# Minibinder design against a Saccharothrix HEAT repeat protein

The site on this Saccharothrix HEAT repeat protein poses a problem of mixed chemistry. Its helices expose leucines and a phenylalanine among arginines, aspartates and glutamines, so a binder must cover greasy patches while finding partners for the polar groups beside them. All structures and binding outcomes here are predictions, with no affinity measurements behind them.

Target sequence: MLADIRTGDPQVANQALLELTYDDPDGDWVEPILLEHLAPKYDVRLRLLATTCLGHLARIHGKITRGTVVPTLRTLLSDPVVGGTAQDALDDIDQFAPAEPRARP

Starting binder, 91 residues: SKKEKERKKLEEKLLKVFLAEQKILYGLKRKYFKKAREEGDEKAKIKAEILMSASDYLTDLYVFAMLKQLEEVVDEITKKAKEVVSFVLNN

Folding the sequences together gives this model.
Amino acid sequence: MLADIRTGDPQVANQALLELTYDDPDGDWVEPILLEHLAPKYDVRLRLLATTCLGHLARIHGKITRGTVVPTLRTLLSDPVVGGTAQDALDDIDQFAPAEPRARP
Amino acid sequence: SKKEKERKKLEEKLLKVFLAEQKILYGLKRKYFKKAREEGDEKAKIKAEILMSASDYLTDLYVFAMLKQLEEVVDEITKKAKEVVSFVLNN
């Protein structure tokens, strides 16, 4: 999994990121790996999947490091390609890993 | 390089279709989760969960098609997205 991610080849790195996100029980360990792959130096396809996976991670574990992840995603909102996906991830974080437990719906 | 050109063309097509359909699914998912929270609407919550499941499926199809170079998945992404959207809008 990590070796495929390090290649930077979206075909193999995307599959590895998705598998890591869904299968690894330690979300705290996966989170910084996903955050790293948001950087502009990575292929946009890899950035898009890493962004999507941050939303998935929050949903799967019910928690995420909001103090780091939310500001990072917000910096991406103005990006013409990734911004929509960043908003989607923020929506998932708000829904599944809110800062405070929601009162009755 | 002919093989690489065909690979790149398919990858661009997959990305465009995937992003377009995901934008639609996430937009509706956001609306229905909001309605569920603000109005206590259990039916809206179920619709949002259906959309979420479909979005996960489309992500898996997209990643798989990129790995295996399966052009036929482009149509499946579009077809599945339309089916789910039609279902939640009509129920």

The binder meets the site with two helices. Each step alters the reference, meaning the best design so far, and is judged against it. Changed residues always belong to the binder.

Step 1. R7->E and K8->E reverse two charges early in helix 1. R7 hydrogen-bonds to target Q11, while K8 has no steady contact. Predicted recognition of the target is better, and this variant becomes the reference. E7 only grazes Q11, E8 stays free, and binder R37 loses a like-charge contact with target R102. Less positive charge may help, but the contacts offer no clear explanation.

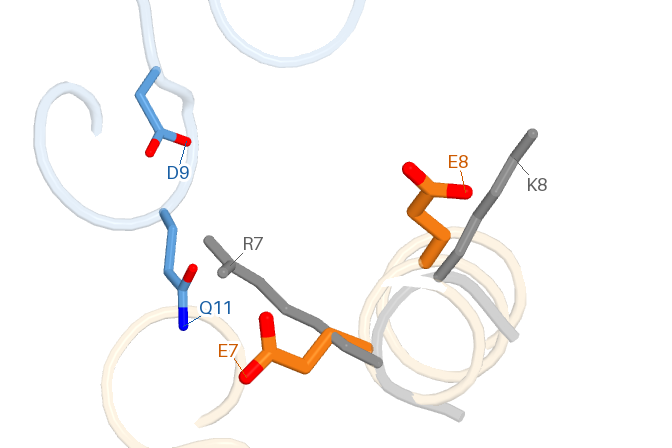
R7->E and K8->E near target D9 and Q11, with old side chains gray, new ones orange and target residues blue. Each close-up shows one of several predicted models, with close polar atoms joined by dashes; the description keeps to bonds found in a majority of the models.

Step 2. M52->E replaces a helix 2 methionine that packs against target R59 and F96. The computed effect on binding is a large reduction, and the reference stands. No reliable bound arrangement emerges. Glutamate could in principle pair with R59, but probably covers the F96 ring poorly.

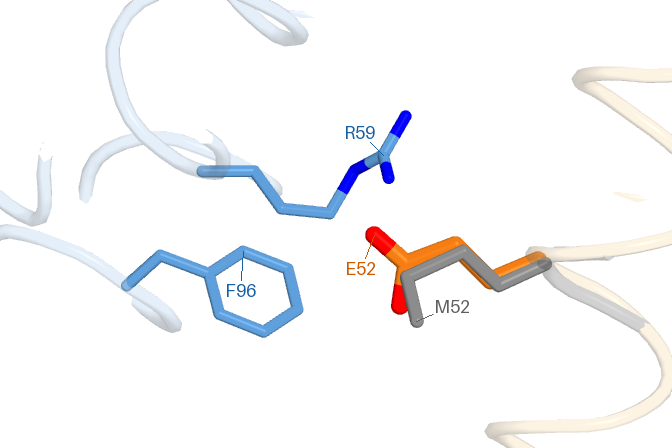
M52->E beside target R59 and F96.

Step 3. T59->V swaps a hydroxyl for a methyl at a helix 2 residue resting on target L18. Predicted binding is higher, and V59 is carried forward. It touches target L18 and H56, while binder Y62 gains a hydrogen bond to the backbone of target R45 and binder M66 packs against that arginine. A nonpolar group of similar shape likely suits the leucine better.

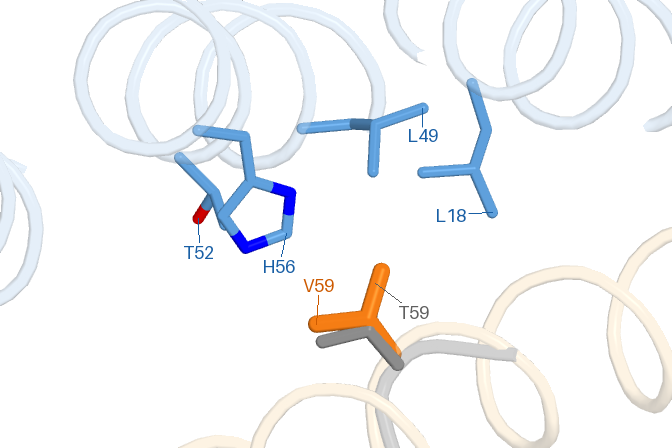
T59->V among target L18, L49, T52 and H56.

Step 4. K23->G removes a helix 1 side chain with no steady target contact. Per the model, this severely impairs recognition, so K23 stays. The complex becomes uncertain, possibly because glycine destabilizes a helix that carries many interface residues.

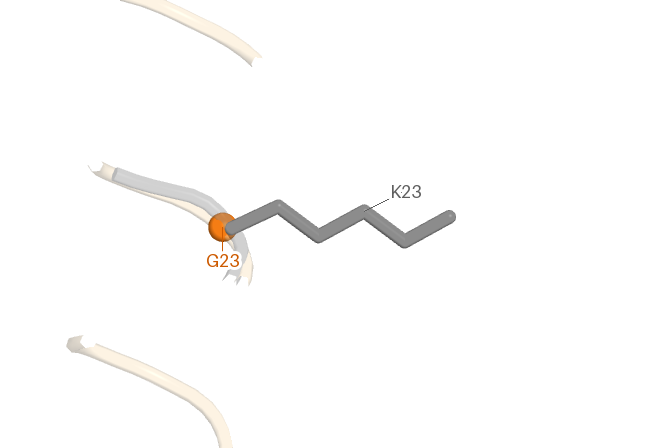
K23->G, with no target residue close enough to draw.

Step 5. K45->E reverses a helix 2 charge that likewise has no lasting partner on the target. The variant is expected to bind far less tightly and is dropped. Its placement is unresolved, and direct contacts do not explain why. Longer-range repulsion from the target's acidic residues is one possibility.

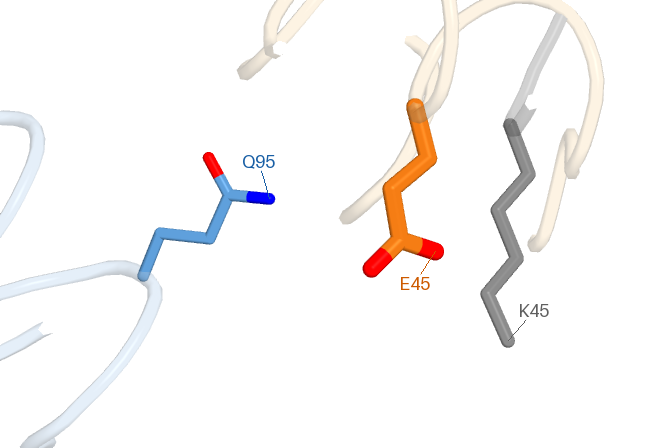
K45->E near target Q95.

Step 6. K29->F and L67->V alter both helices. K29 forms a salt bridge with target D92, and L67 lies against target V12 and Q15. Modelled recognition is much poorer, and neither change is kept. No dependable complex is found. Losing the salt bridge is a plausible cause, though the two effects cannot be separated.

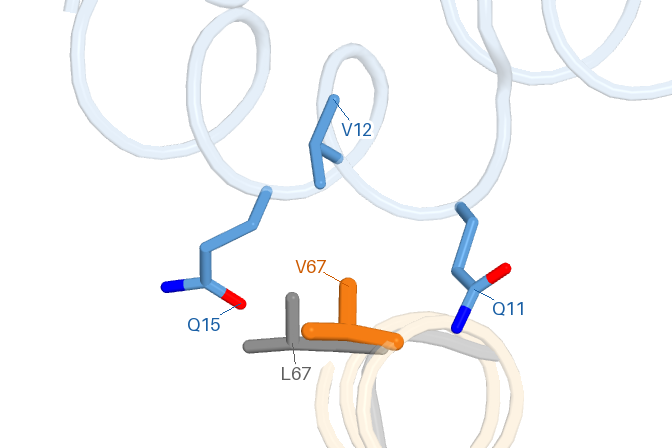
L67->V beside target Q11, V12 and Q15.

Step 7. M52->L comes with Q69->F. M52 covers target R59 and F96, and Q69, in a loop, touches target Q11. The predicted effect is a steep reduction in binding, so both are discarded. L52 retains the methionine's partners, whereas F69 makes no steady contact. An exposed ring or an awkwardly branched leucine could be responsible.

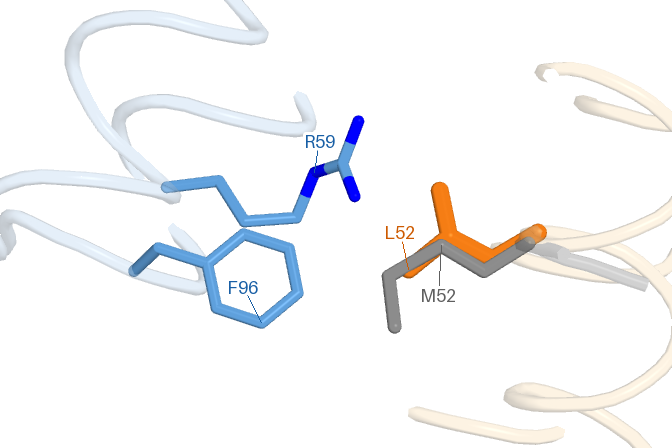
M52->L beside target R59 and F96.

Step 8. M52->K puts an amine on the side chain lying against target R59 and F96. Computed binding is far lower, and M52 remains. The model cannot place this variant with confidence. With both charge signs faring badly, this position seems to need an uncharged chain, and lysine may also repel R59.

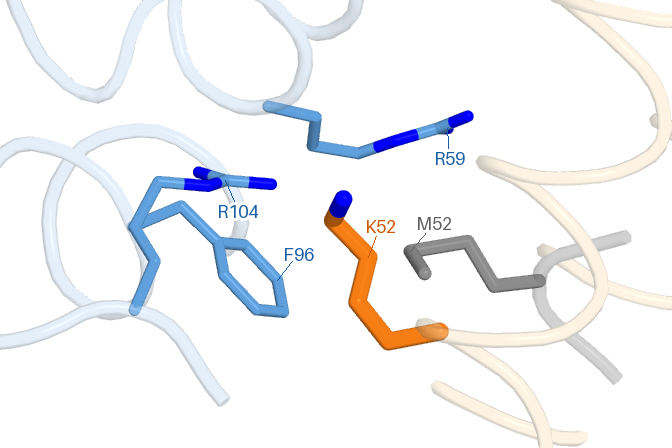
M52->K with target R59, F96 and R104.

Step 9. L15->W and V63->H enlarge two contact residues. L15, in helix 1, touches target R45 and L48, while V63, in helix 2, nestles among target N14, Q15, L18 and L49. The model predicts badly impaired recognition, and the reference is unchanged. No convincing arrangement appears, perhaps because one or both rings crowd spaces fitted to smaller aliphatic groups.

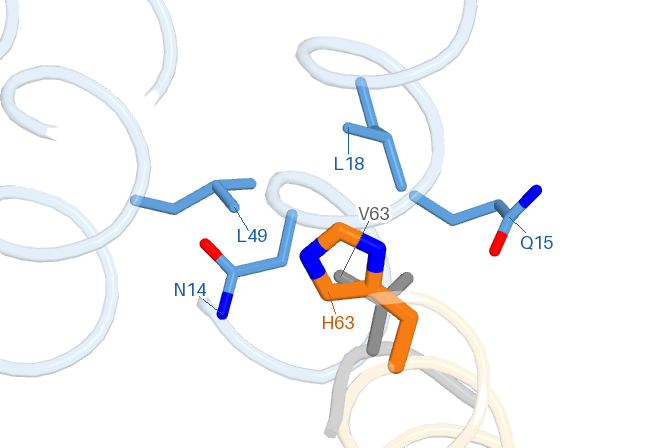
V63->H among target N14, Q15, L18 and L49.

Step 10. F33->A accompanies D56->N. F33, in helix 1, lies on target Q95 and F96. D56, in helix 2, hydrogen-bonds to target H56 and forms a salt bridge with target R59. The variant is expected to bind much less tightly and is set aside. Its position is uncertain. Alanine gives up the ring and asparagine the charge, and either loss could matter.

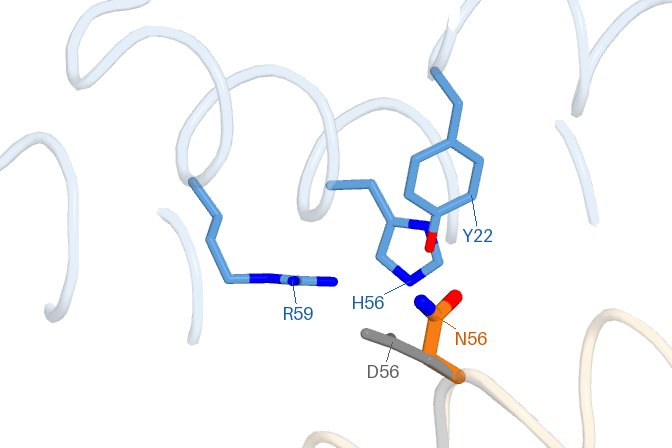
D56->N with target Y22, H56 and R59.

Step 11. L15->Y and F33->I change the residue on target R45 and L48 and the one on target Q95 and F96, respectively. Predicted recognition is far poorer, and neither is adopted. No firm complex results. Tyrosine may be too bulky, or isoleucine a poor substitute for a flat ring.

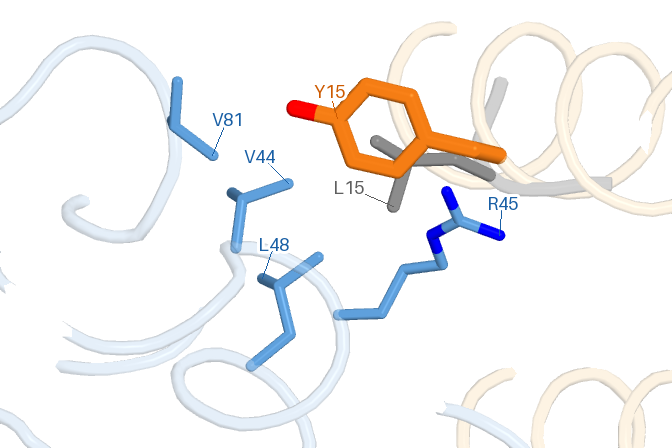
L15->Y with target V44, R45, L48 and V81.

Step 12. L19->A and R37->Q shorten two helix 1 side chains. L19 packs against target L48. R37 hydrogen-bonds to target Q95 and, in this reference, again lies against the like-charged target R102. The modelled effect on binding is a large reduction, so the reference holds. The docking becomes unreliable, suggesting that any relief from repulsion is outweighed by lost leucine packing, lost reach to Q95, or both.

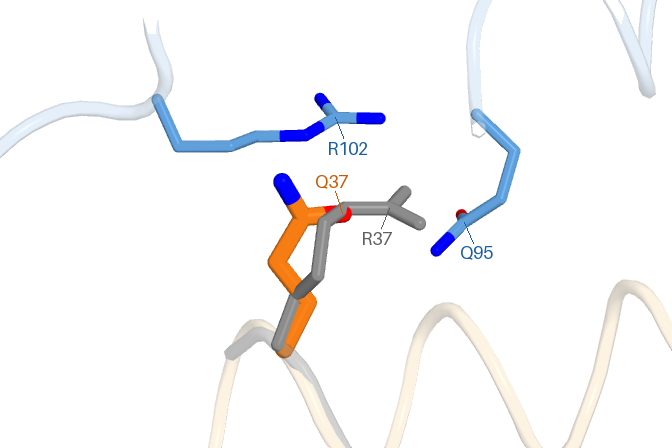
R37->Q with target Q95 and R102.

Step 13. F33->R trades the ring on target Q95 and F96 for a flexible cation. Predicted binding is much lower, and F33 stays. There is no trustworthy arrangement to inspect. Arginine probably fails to reproduce the aromatic packing and may be repelled by nearby target R102.

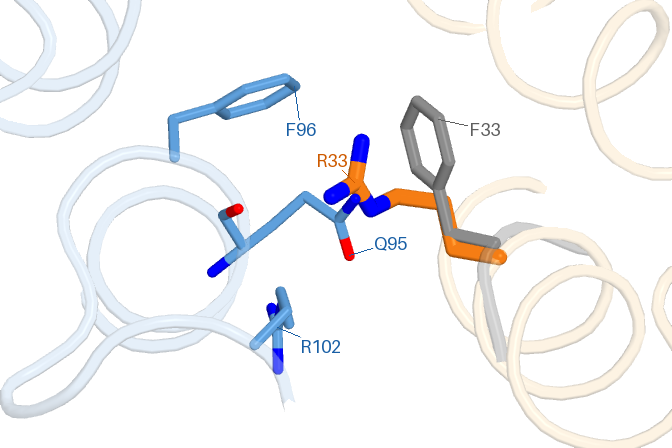
F33->R with target Q95, F96 and R102.

Step 14. F33->I, this time alone, replaces the same ring on target Q95 and F96. Per the model, recognition is severely impaired, and the change is dropped. Again no bound arrangement is secure, so hydrophobicity alone seems insufficient and the ring's shape likely matters. Because this change is enough to account for step 11, the effect of L15->Y remains unknown.

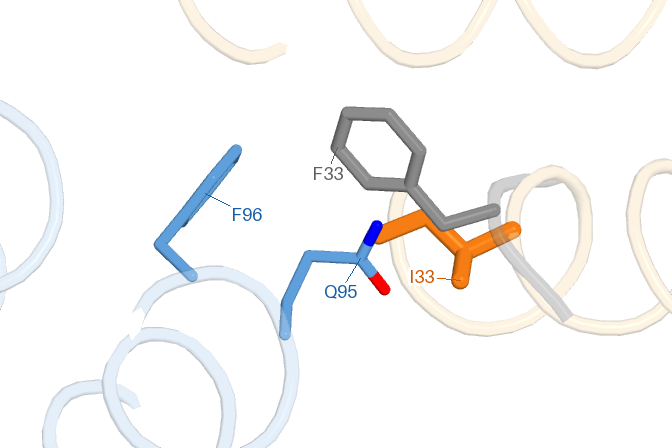
F33->I beside target Q95 and F96.

Step 15. K9->E is paired with L67->Q. K9, in helix 1, has no steady contact, and L67 rests on target V12 and Q15. The variant is expected to bind more tightly and becomes the reference. E9 stays free and Q67 just brushes target Q11, so the leucine's packing appears dispensable. The gain could come from either the shift in charge or a more polar interface rim.

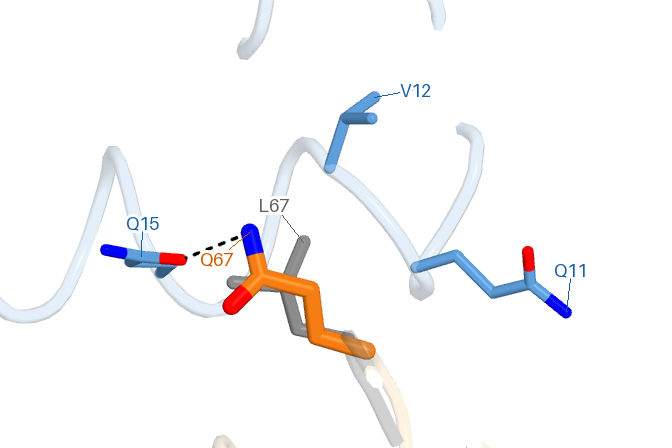
L67->Q beside target Q11, V12 and Q15.

Step 16. A65->G and M66->F alter neighbours in helix 2. A65 has no steady contact, while M66 spans target P10, Q11 and R45. Computed recognition is poorer, and neither is retained. G65 stays free and F66 reaches only Q11. Binder F64 now meets target Q15 and L18, but binder Y62 loses its hydrogen bond to the R45 backbone. A rigid ring or a loosened helix may have shifted the fit.

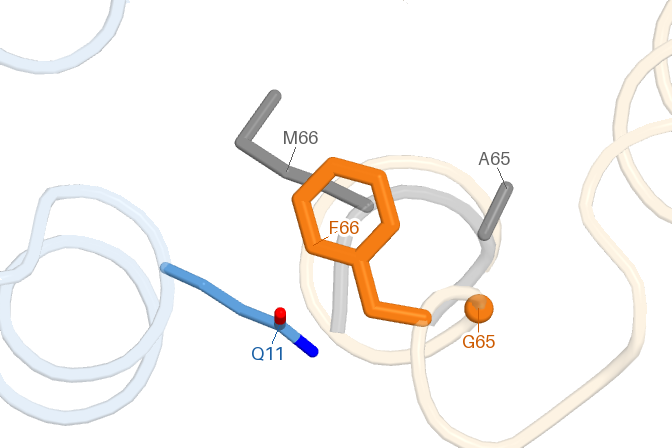
M66->F and A65->G near target Q11.

Step 17. K23->G and K45->E together replace two lysines without steady target contacts. The predicted effect is a large reduction in binding, and the reference stands. As with each change alone, the complex is unresolved, so neither compensates for the other.

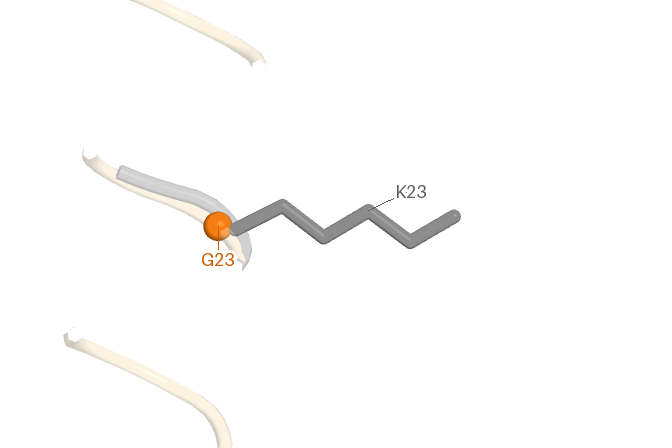
K23->G, shown without target residues because none lies close enough.

The best design is the step 15 variant, carrying R7->E, K8->E, K9->E, T59->V and L67->Q. It is predicted to bind far better than the starting binder, with a confidently modelled interface.

Final sequence: SKKEKEEEELEEKLLKVFLAEQKILYGLKRKYFKKAREEGDEKAKIKAEILMSASDYLVDLYVFAMQKQLEEVVDEITKKAKEVVSFVLNN

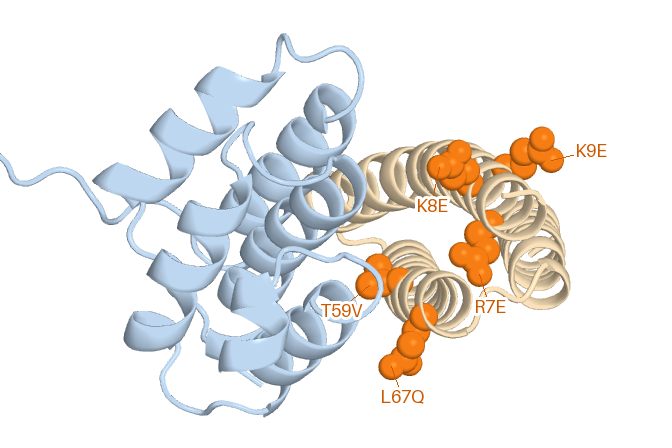
The final complex, with the target pale blue, the binder pale orange and side chains that differ from the start as orange spheres.

The predictions favor a binder that covers this target's nonpolar patches with closely fitting side chains. Binder V59 and V63 cover target L18, and binder L15 and L19 cover target L48. Target F96 takes an aromatic ring at binder position 33 and an uncharged chain, methionine so far, at 52. Binder M66 spans target P10, Q11 and R45. Single changes support the preferences at 33, 52 and 59, while the others rest on contacts and paired changes.

Around these patches, the favored design matches charges. Binder K29 and R30 meet target D92, D88 and D91, binder D56 meets target R59, and binder E11 meets target R45. Binder Y26, R37 and Y62 add hydrogen bonds. Glutamates at binder positions 7 to 9 and glutamine at 67 are favored in combination, but added negative charge does not help everywhere. The predictions argue against glutamate at 45, glycine at 23, either charge at 52 and loss of the ring at 33, and more tentatively against bulky rings at 15, 63 and 66.